Client: What is the target, and where does the binder sit?

Consultant: It is a pectinesterase inhibitor domain-containing protein from Coffea. The site is mostly helical with adjoining loops, and mixes hydrophobic and charged side chains. Every structure and binding outcome here is computed, not measured.

Client: The target sequence is: MFISNHFKVHTLFTAFLAGQFSLLPCTGMASFGRFCLFAWLLWGNLGVRGDDSAIVGVCKKIGMYYDMCYDCLKSNPQEPDFAAKSIICATDAYVILRKSAFDFSLNSTGRFREVAQLCVDQFDITLGYCKAAFKAWRLKRKLATLAFLRSGLDYYFKCVNHVFEPVPIEYVVQLNTAKDFNEVSLEIVSLP

My starting 64-residue minibinder is: DLYRIILRRLKRLSSHGVFKKAVRKIRKELNKNRNPKNTKEYTRIARKILRLDFKVYERRKKKR

Modelled complex:
Amino acid sequence: MFISNHFKVHTLFTAFLAGQFSLLPCTGMASFGRFCLFAWLLWGNLGVRGDDSAIVGVCKKIGMYYDMCYDCLKSNPQEPDFAAKSIICATDAYVILRKSAFDFSLNSTGRFREVAQLCVDQFDITLGYCKAAFKAWRLKRKLATLAFLRSGLDYYFKCVNHVFEPVPIEYVVQLNTAKDFNEVSLEIVSLP
Amino acid sequence: DLYRIILRRLKRLSSHGVFKKAVRKIRKELNKNRNPKNTKEYTRIARKILRLDFKVYERRKKKR
Repeated sequence: MFISNHFKVHTLFTAFLAGQFSLLPCTGMASFGRFCLFAWLLWGNLGVRGDDSAIVGVCKKIGMYYDMCYDCLKSNPQEPDFAAKSIICATDAYVILRKSAFDFSLNSTGRFREVAQLCVDQFDITLGYCKAAFKAWRLKRKLATLAFLRSGLDYYFKCVNHVFEPVPIEYVVQLNTAKDFNEVSLEIVSLP
Repeated sequence: DLYRIILRRLKRLSSHGVFKKAVRKIRKELNKNRNPKNTKEYTRIARKILRLDFKVYERRKKKR
């Protein structure tokens, strides 16, 4: 039976993966990072069996972003709704990005400072839309959720048009990561 | 790491089926700059990718 193999493999891999997730993937989930290992131990037996197969199915359907989709939907096990998970992943990535833009604005002068401050303002608006999208999804309002996620991307791209060299490569990675999770959330929310 | 991250983004752009010449040009630039310590070149390539992402986004936005 799948449960018997799942429990054995799950116990060994959950302890390893939860420790690994605590060190690596929990960084993007700051609100639960301290409890990632504990959460995985409590939820792993039920979540891994159903979640892994369903996660693969959903992430294959959207095609693009498979690795990011899988990592996102594997995280945050207390949230069983995949669309809600994807919006949380996007929100967490934008929080990290906004902090980096703010730190960059403090350490830059002239036009680079002006652009960084613009980006902080745009990411604040994007975060507001991600929060509105999460709320709309919980109210079962699919079209509003999509509209809010799209609006968040609009403000993200208002910043991106002004990004100048040189910027830290970590900032570029964070820009890409946040946009990719926002698009993952759009794709998952769009599924029937 | 950075090379693979950028290469993955180029694969994603290619899946849209638009701007194929621009994507191929960026891939050639990436292949010429494989040194992971060359952050200036990676940042410049990443900026081209970000601008191309914007063009793809604008194109998809018109369909909404």

How does the first candidate, R12Y/D53T/K61R, fare?

Consultant: It is expected to hurt. Originally, binder R12 in helix 1 forms a salt bridge with target D180, while D53 and K61 in helix 3 pair with target K179 and D154. The candidate cannot be placed reliably, and no single change can be blamed.

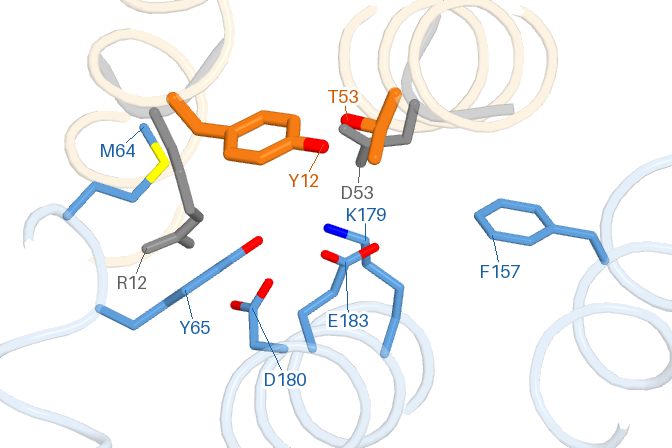
R12Y and D53T near target Y65, K179 and D180, with old side chains gray, new ones orange and target residues blue. Dashes in these pictures mark polar contacts in a single prediction; a bond that most other predictions lack is treated as absent in the text.

Client: What about R9K?

Consultant: Predicted affinity is about unchanged. R9, in helix 1, pairs with target D180 but also lies near the positive K179. Lysine keeps the charge, though its placement is uncertain. The starting design stays.

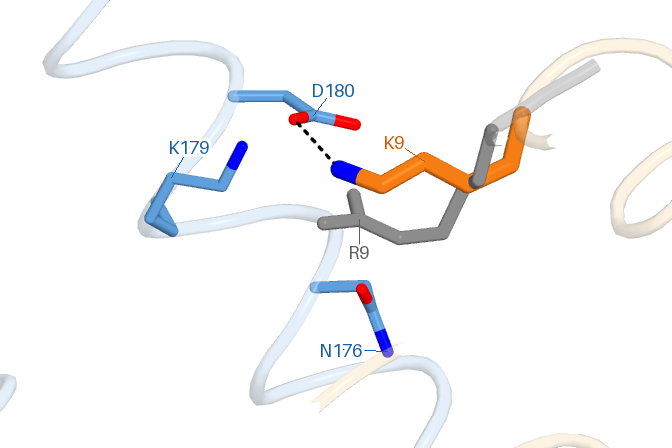
R9K beside target N176, K179 and D180.

Client: And R12L?

Consultant: That is expected to enhance affinity greatly, and it becomes the current lead. Leucine gives up arginine's contacts with target Y65 and D180 and makes no steady ones itself. The binder shifts, bringing its I6 and R9 against target I169, with R9 now pairing with E170. The gain may come from this reseating.

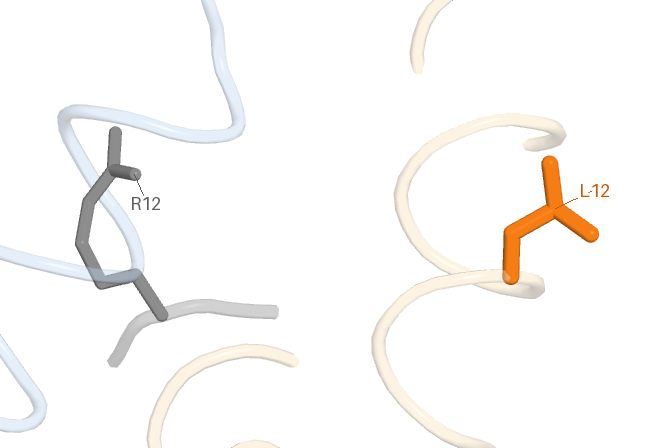
R12L, with the old binder laid onto the new pose.

Client: What does H16K/Y57H do to that lead?

Consultant: It is expected to hurt badly. H16, in helix 1, has no steady partner, but Y57, in helix 3, rests against target L153 and F157 and hydrogen-bonds to D154. No dependable pose emerges, and either change could be responsible.

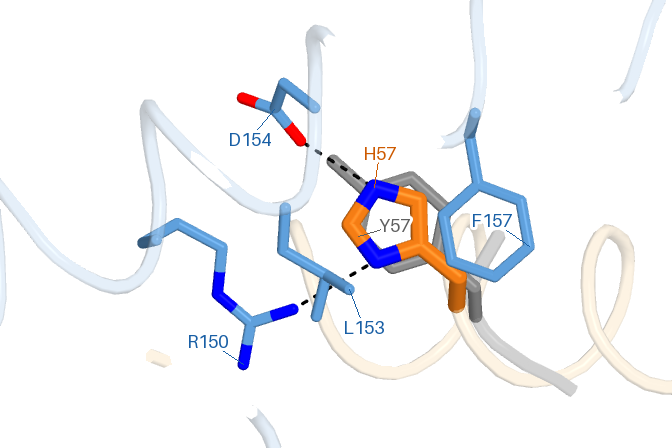
Y57H beside target L153, D154 and F157.

Client: How about F54S/Y57F?

Consultant: A large drop in affinity is expected. F54, in helix 3, lies against target F157 and N161. Serine removes most of that nonpolar surface, and phenylalanine at 57 lacks the hydroxyl for bonding to target D154. Both losses could matter, but the pose is uncertain.

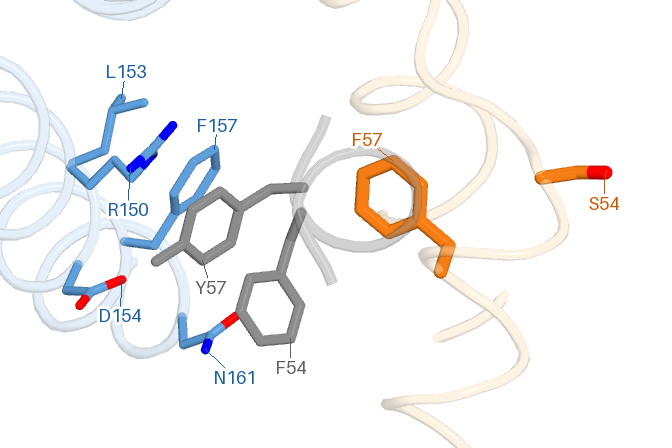
F54S and Y57F laid onto the earlier pose, near target D154, F157 and N161.

Client: And H16K/N38D/T43A?

Consultant: This is expected to hurt a great deal. The binder sits differently, with K16 pairing with target E183 but close to the like-charged K179. Position 43, in helix 3, trades target P166 for I169, and loop position 38 still has no steady partner. A new salt bridge does not guarantee a gain.

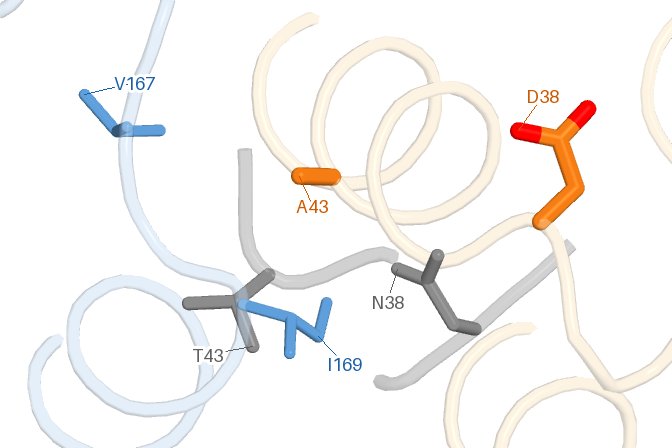
T43A and N38D with target V167 and I169, the old binder laid onto the new pose.

Client: What happens with L13Q/R51S/K61D?

Consultant: Affinity is expected to fall sharply. In the lead, L13 in helix 1 touches target E170 and V173, and R51 in helix 3 hydrogen-bonds to target N161. The changes make 13 polar, shorten 51 and turn 61 negative where it pairs with target D154. Any could contribute, and no trustworthy pose remains.

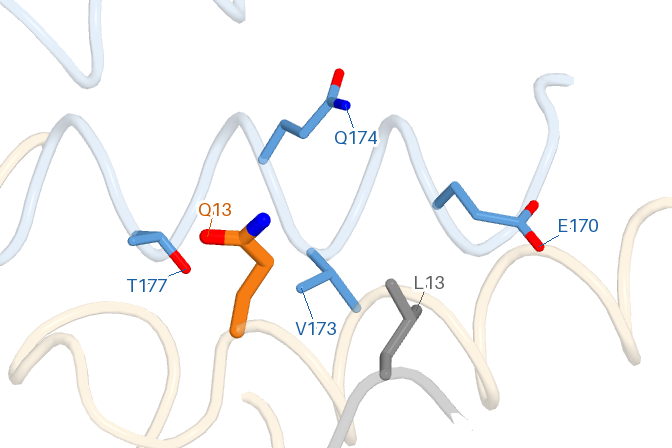
L13Q laid onto the earlier pose, near target E170 and V173.

Client: And R51K alone?

Consultant: It is expected to reduce affinity greatly. The hydrogen bond to target N161 disappears, and lysine finds no steady replacement. In this pose, arginine's longer reach may matter more than its charge.

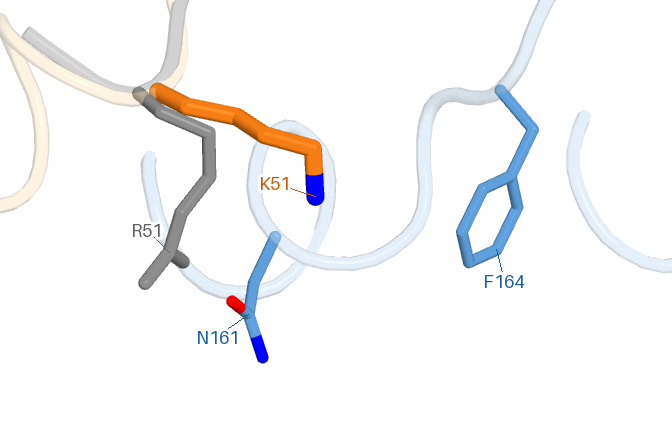
R51K beside target N161 and F164.

Client: How does R9L/D53H fare?

Consultant: It is expected to hurt severely. Leucine cannot keep R9's salt bridge to target E170, nor histidine D53's to target K179. Losing these pairs is a plausible cause, although the candidate's placement is unresolved.

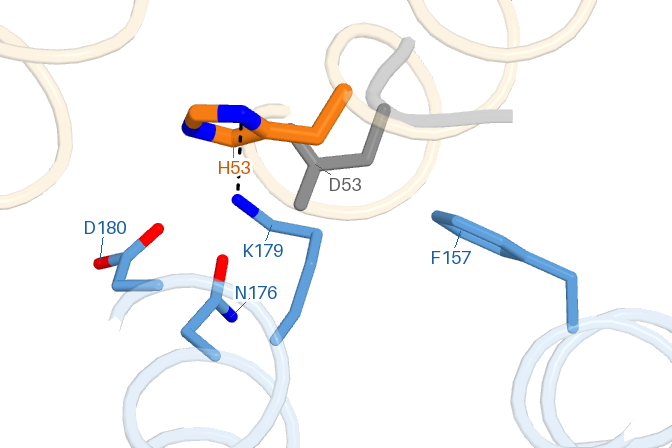
D53H near target F157, K179 and D180.

Client: What about L10M/I26V/R47E?

Consultant: That is expected to reduce affinity steeply. L10, in helix 1, meets target I169, and I26, in helix 2, meets V172 and V173. R47, in helix 3, lies against target F164. Glutamate there might clash in charge with nearby target E165, but with no reliable pose that is conjecture.

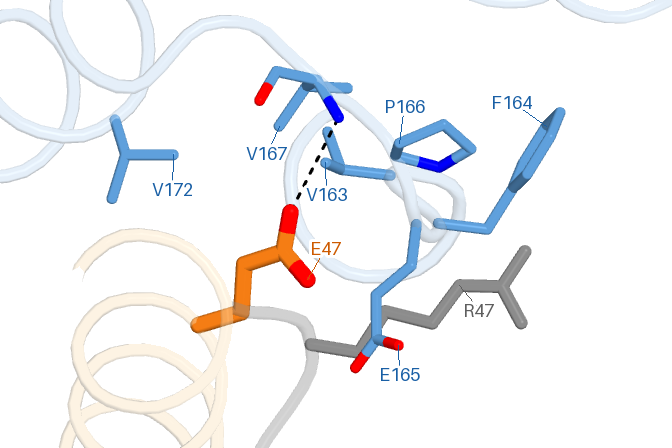
R47E near target V163, F164 and E165.

Client: And R9K/L10A/A46E?

Consultant: Together they are expected to hurt heavily, and the pose is uncertain. Lysine keeps the charge at 9, but alanine trims the side chain touching target I169. A46, in helix 3, only grazes target V172, and glutamate would bring bulk and charge to that hydrophobic spot.

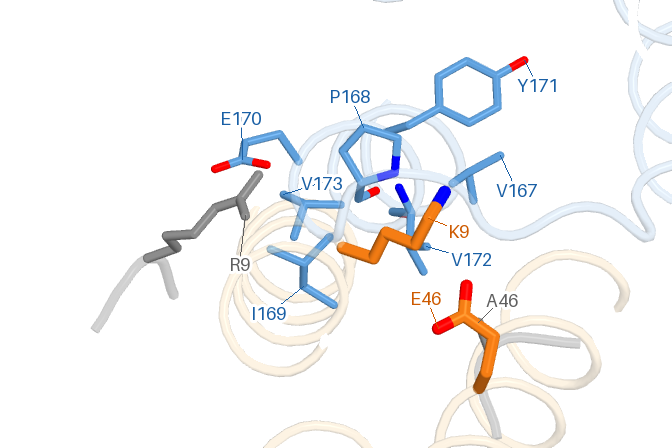
R9K and A46E laid onto the earlier pose, near target I169, E170 and V172.

Client: What does A22E do?

Consultant: It is expected to reduce affinity greatly. A22, in helix 2, sits against target V173 and N176, whereas glutamate makes no steady contact. The binder shifts, and its I6 and R9 leave target I169. The larger, charged side chain probably does not suit the lead's pose.

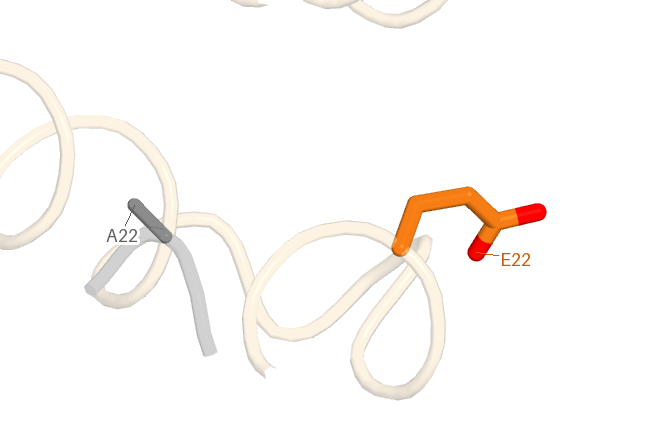
A22E, with the old binder laid onto the new pose.

Client: How about R9M/R47L/R51K?

Consultant: This is expected to help, and it becomes the current lead. The binder shifts, and M9 exchanges target I169 and E170 for N176. L47 covers target V163 as well as F164, K51 hydrogen-bonds to the target backbone at V160, N161 and V163, and L12 now reaches target M64 and Y65. R51K alone is expected to hurt, so lysine's value seems to depend on the accompanying changes.

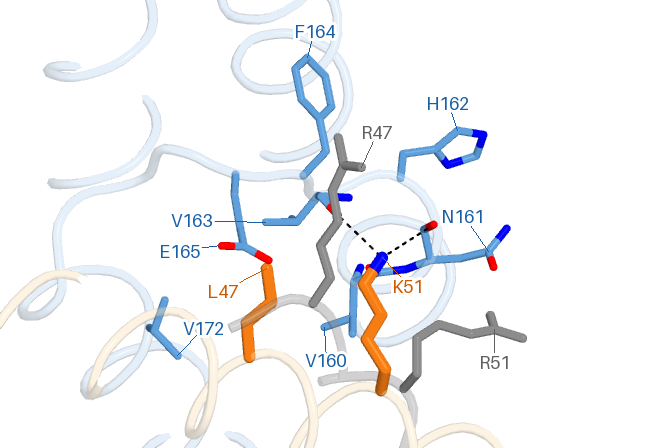
R47L and R51K near target V160, N161, V163 and F164.

Client: And A46H on this lead?

Consultant: It is expected to hurt badly. Alanine just brushes target I169 and V172, and the histidine version has no dependable pose. That light contact may mark a gap too narrow for a ring.

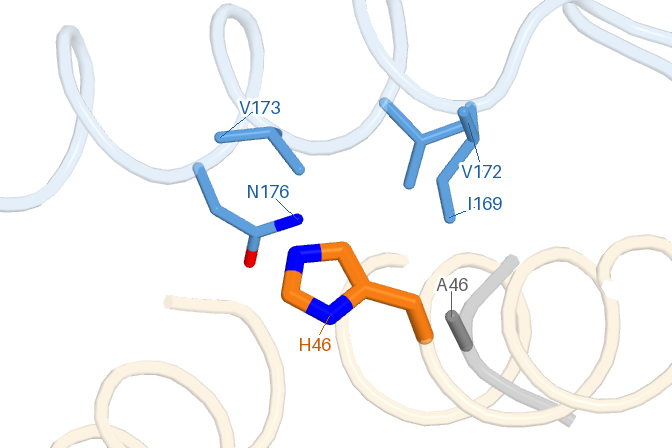
A46H near target I169, V172 and V173.

Client: What about L12F/A46Y?

Consultant: A large loss of affinity is expected. F12 keeps leucine's partners, target M64 and Y65, and Y46 presses against target I169, V172 and V173. However, K51 loses its backbone bonds to target V160 and N161. Bulk at 46 may be prying the interface apart, though L12F could contribute.

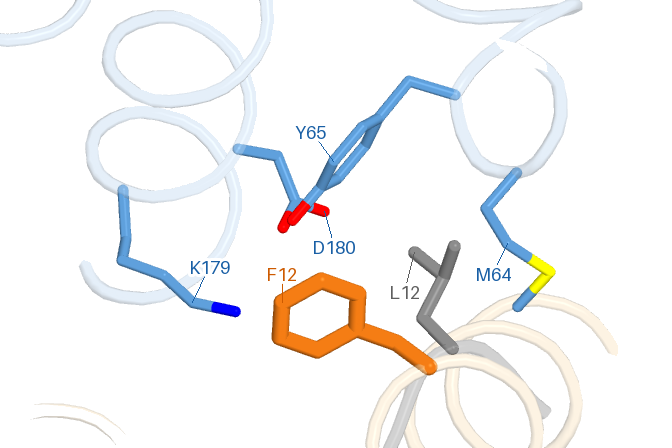
L12F beside target M64 and Y65.

Client: And F54M/Y57H?

Consultant: The pair is expected to enhance affinity and is carried forward. M54 retains target F157 and N161. H57 keeps target L153, F157 and a hydrogen bond to D154, but loses tyrosine's backbone bonds to R150 and D154. Binder K61 also settles against D154. These contacts do not clearly explain the gain. Y57H also appears in the unfavorable H16K/Y57H, so its partner change or the different lead presumably matters.

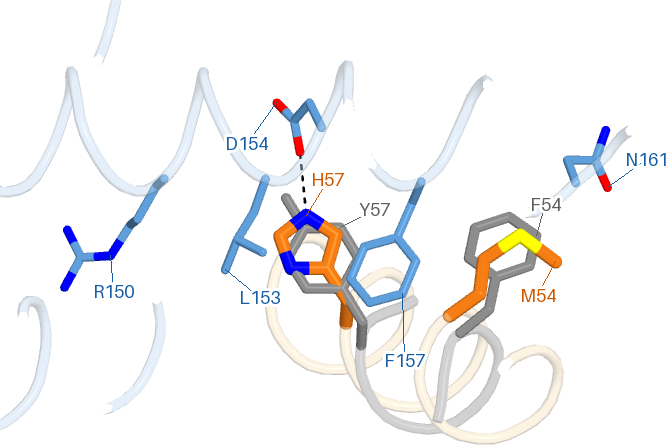
F54M and Y57H near target L153, D154, F157 and N161.

Client: Which design is best overall?

Consultant: That last one, which carries R9M/R12L/R47L/R51K/F54M/Y57H. It is expected to bind far better than the start, and its interface is confidently predicted. Its sequence is: DLYRIILRMLKLLSSHGVFKKAVRKIRKELNKNRNPKNTKEYTRIALKILKLDMKVHERRKKKR

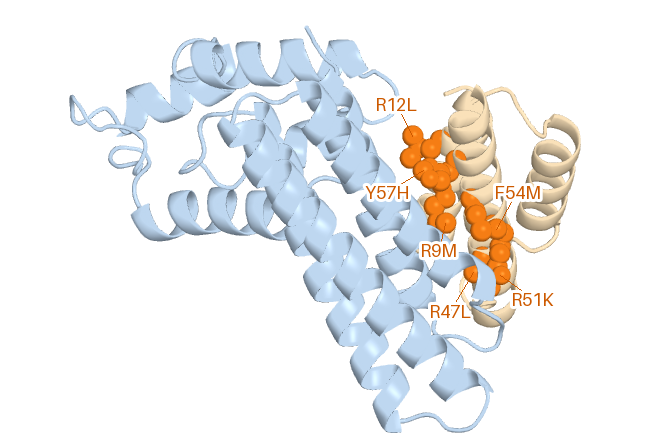
The final complex, with the target pale blue, the binder pale orange and changed side chains as orange spheres.

Client: So what does this target want from a binder?

Consultant: The predictions favor an interface carried mainly by binder helix 3. Nonpolar L47, L50 and M54 cover target V163, F164, L175 and F157. Position 57 suits a ring that can also hydrogen-bond to target D154, and 51 a long donor reaching target N161 or the nearby backbone. Negative D53 complements target K179, while positive R60 and K61 complement E183 and D154. In helix 1, leucine is favored over arginine at 12 and ends up against target M64 and Y65, with M9 against N176.

The predictions disfavor bulk at 46, glutamate at 22 in the pose where it faces the target, and combinations that strip the charge from 53 or reverse it at 61. Many of these preferences rest on grouped changes, so each needs judging alongside its neighbors and the pose they produce.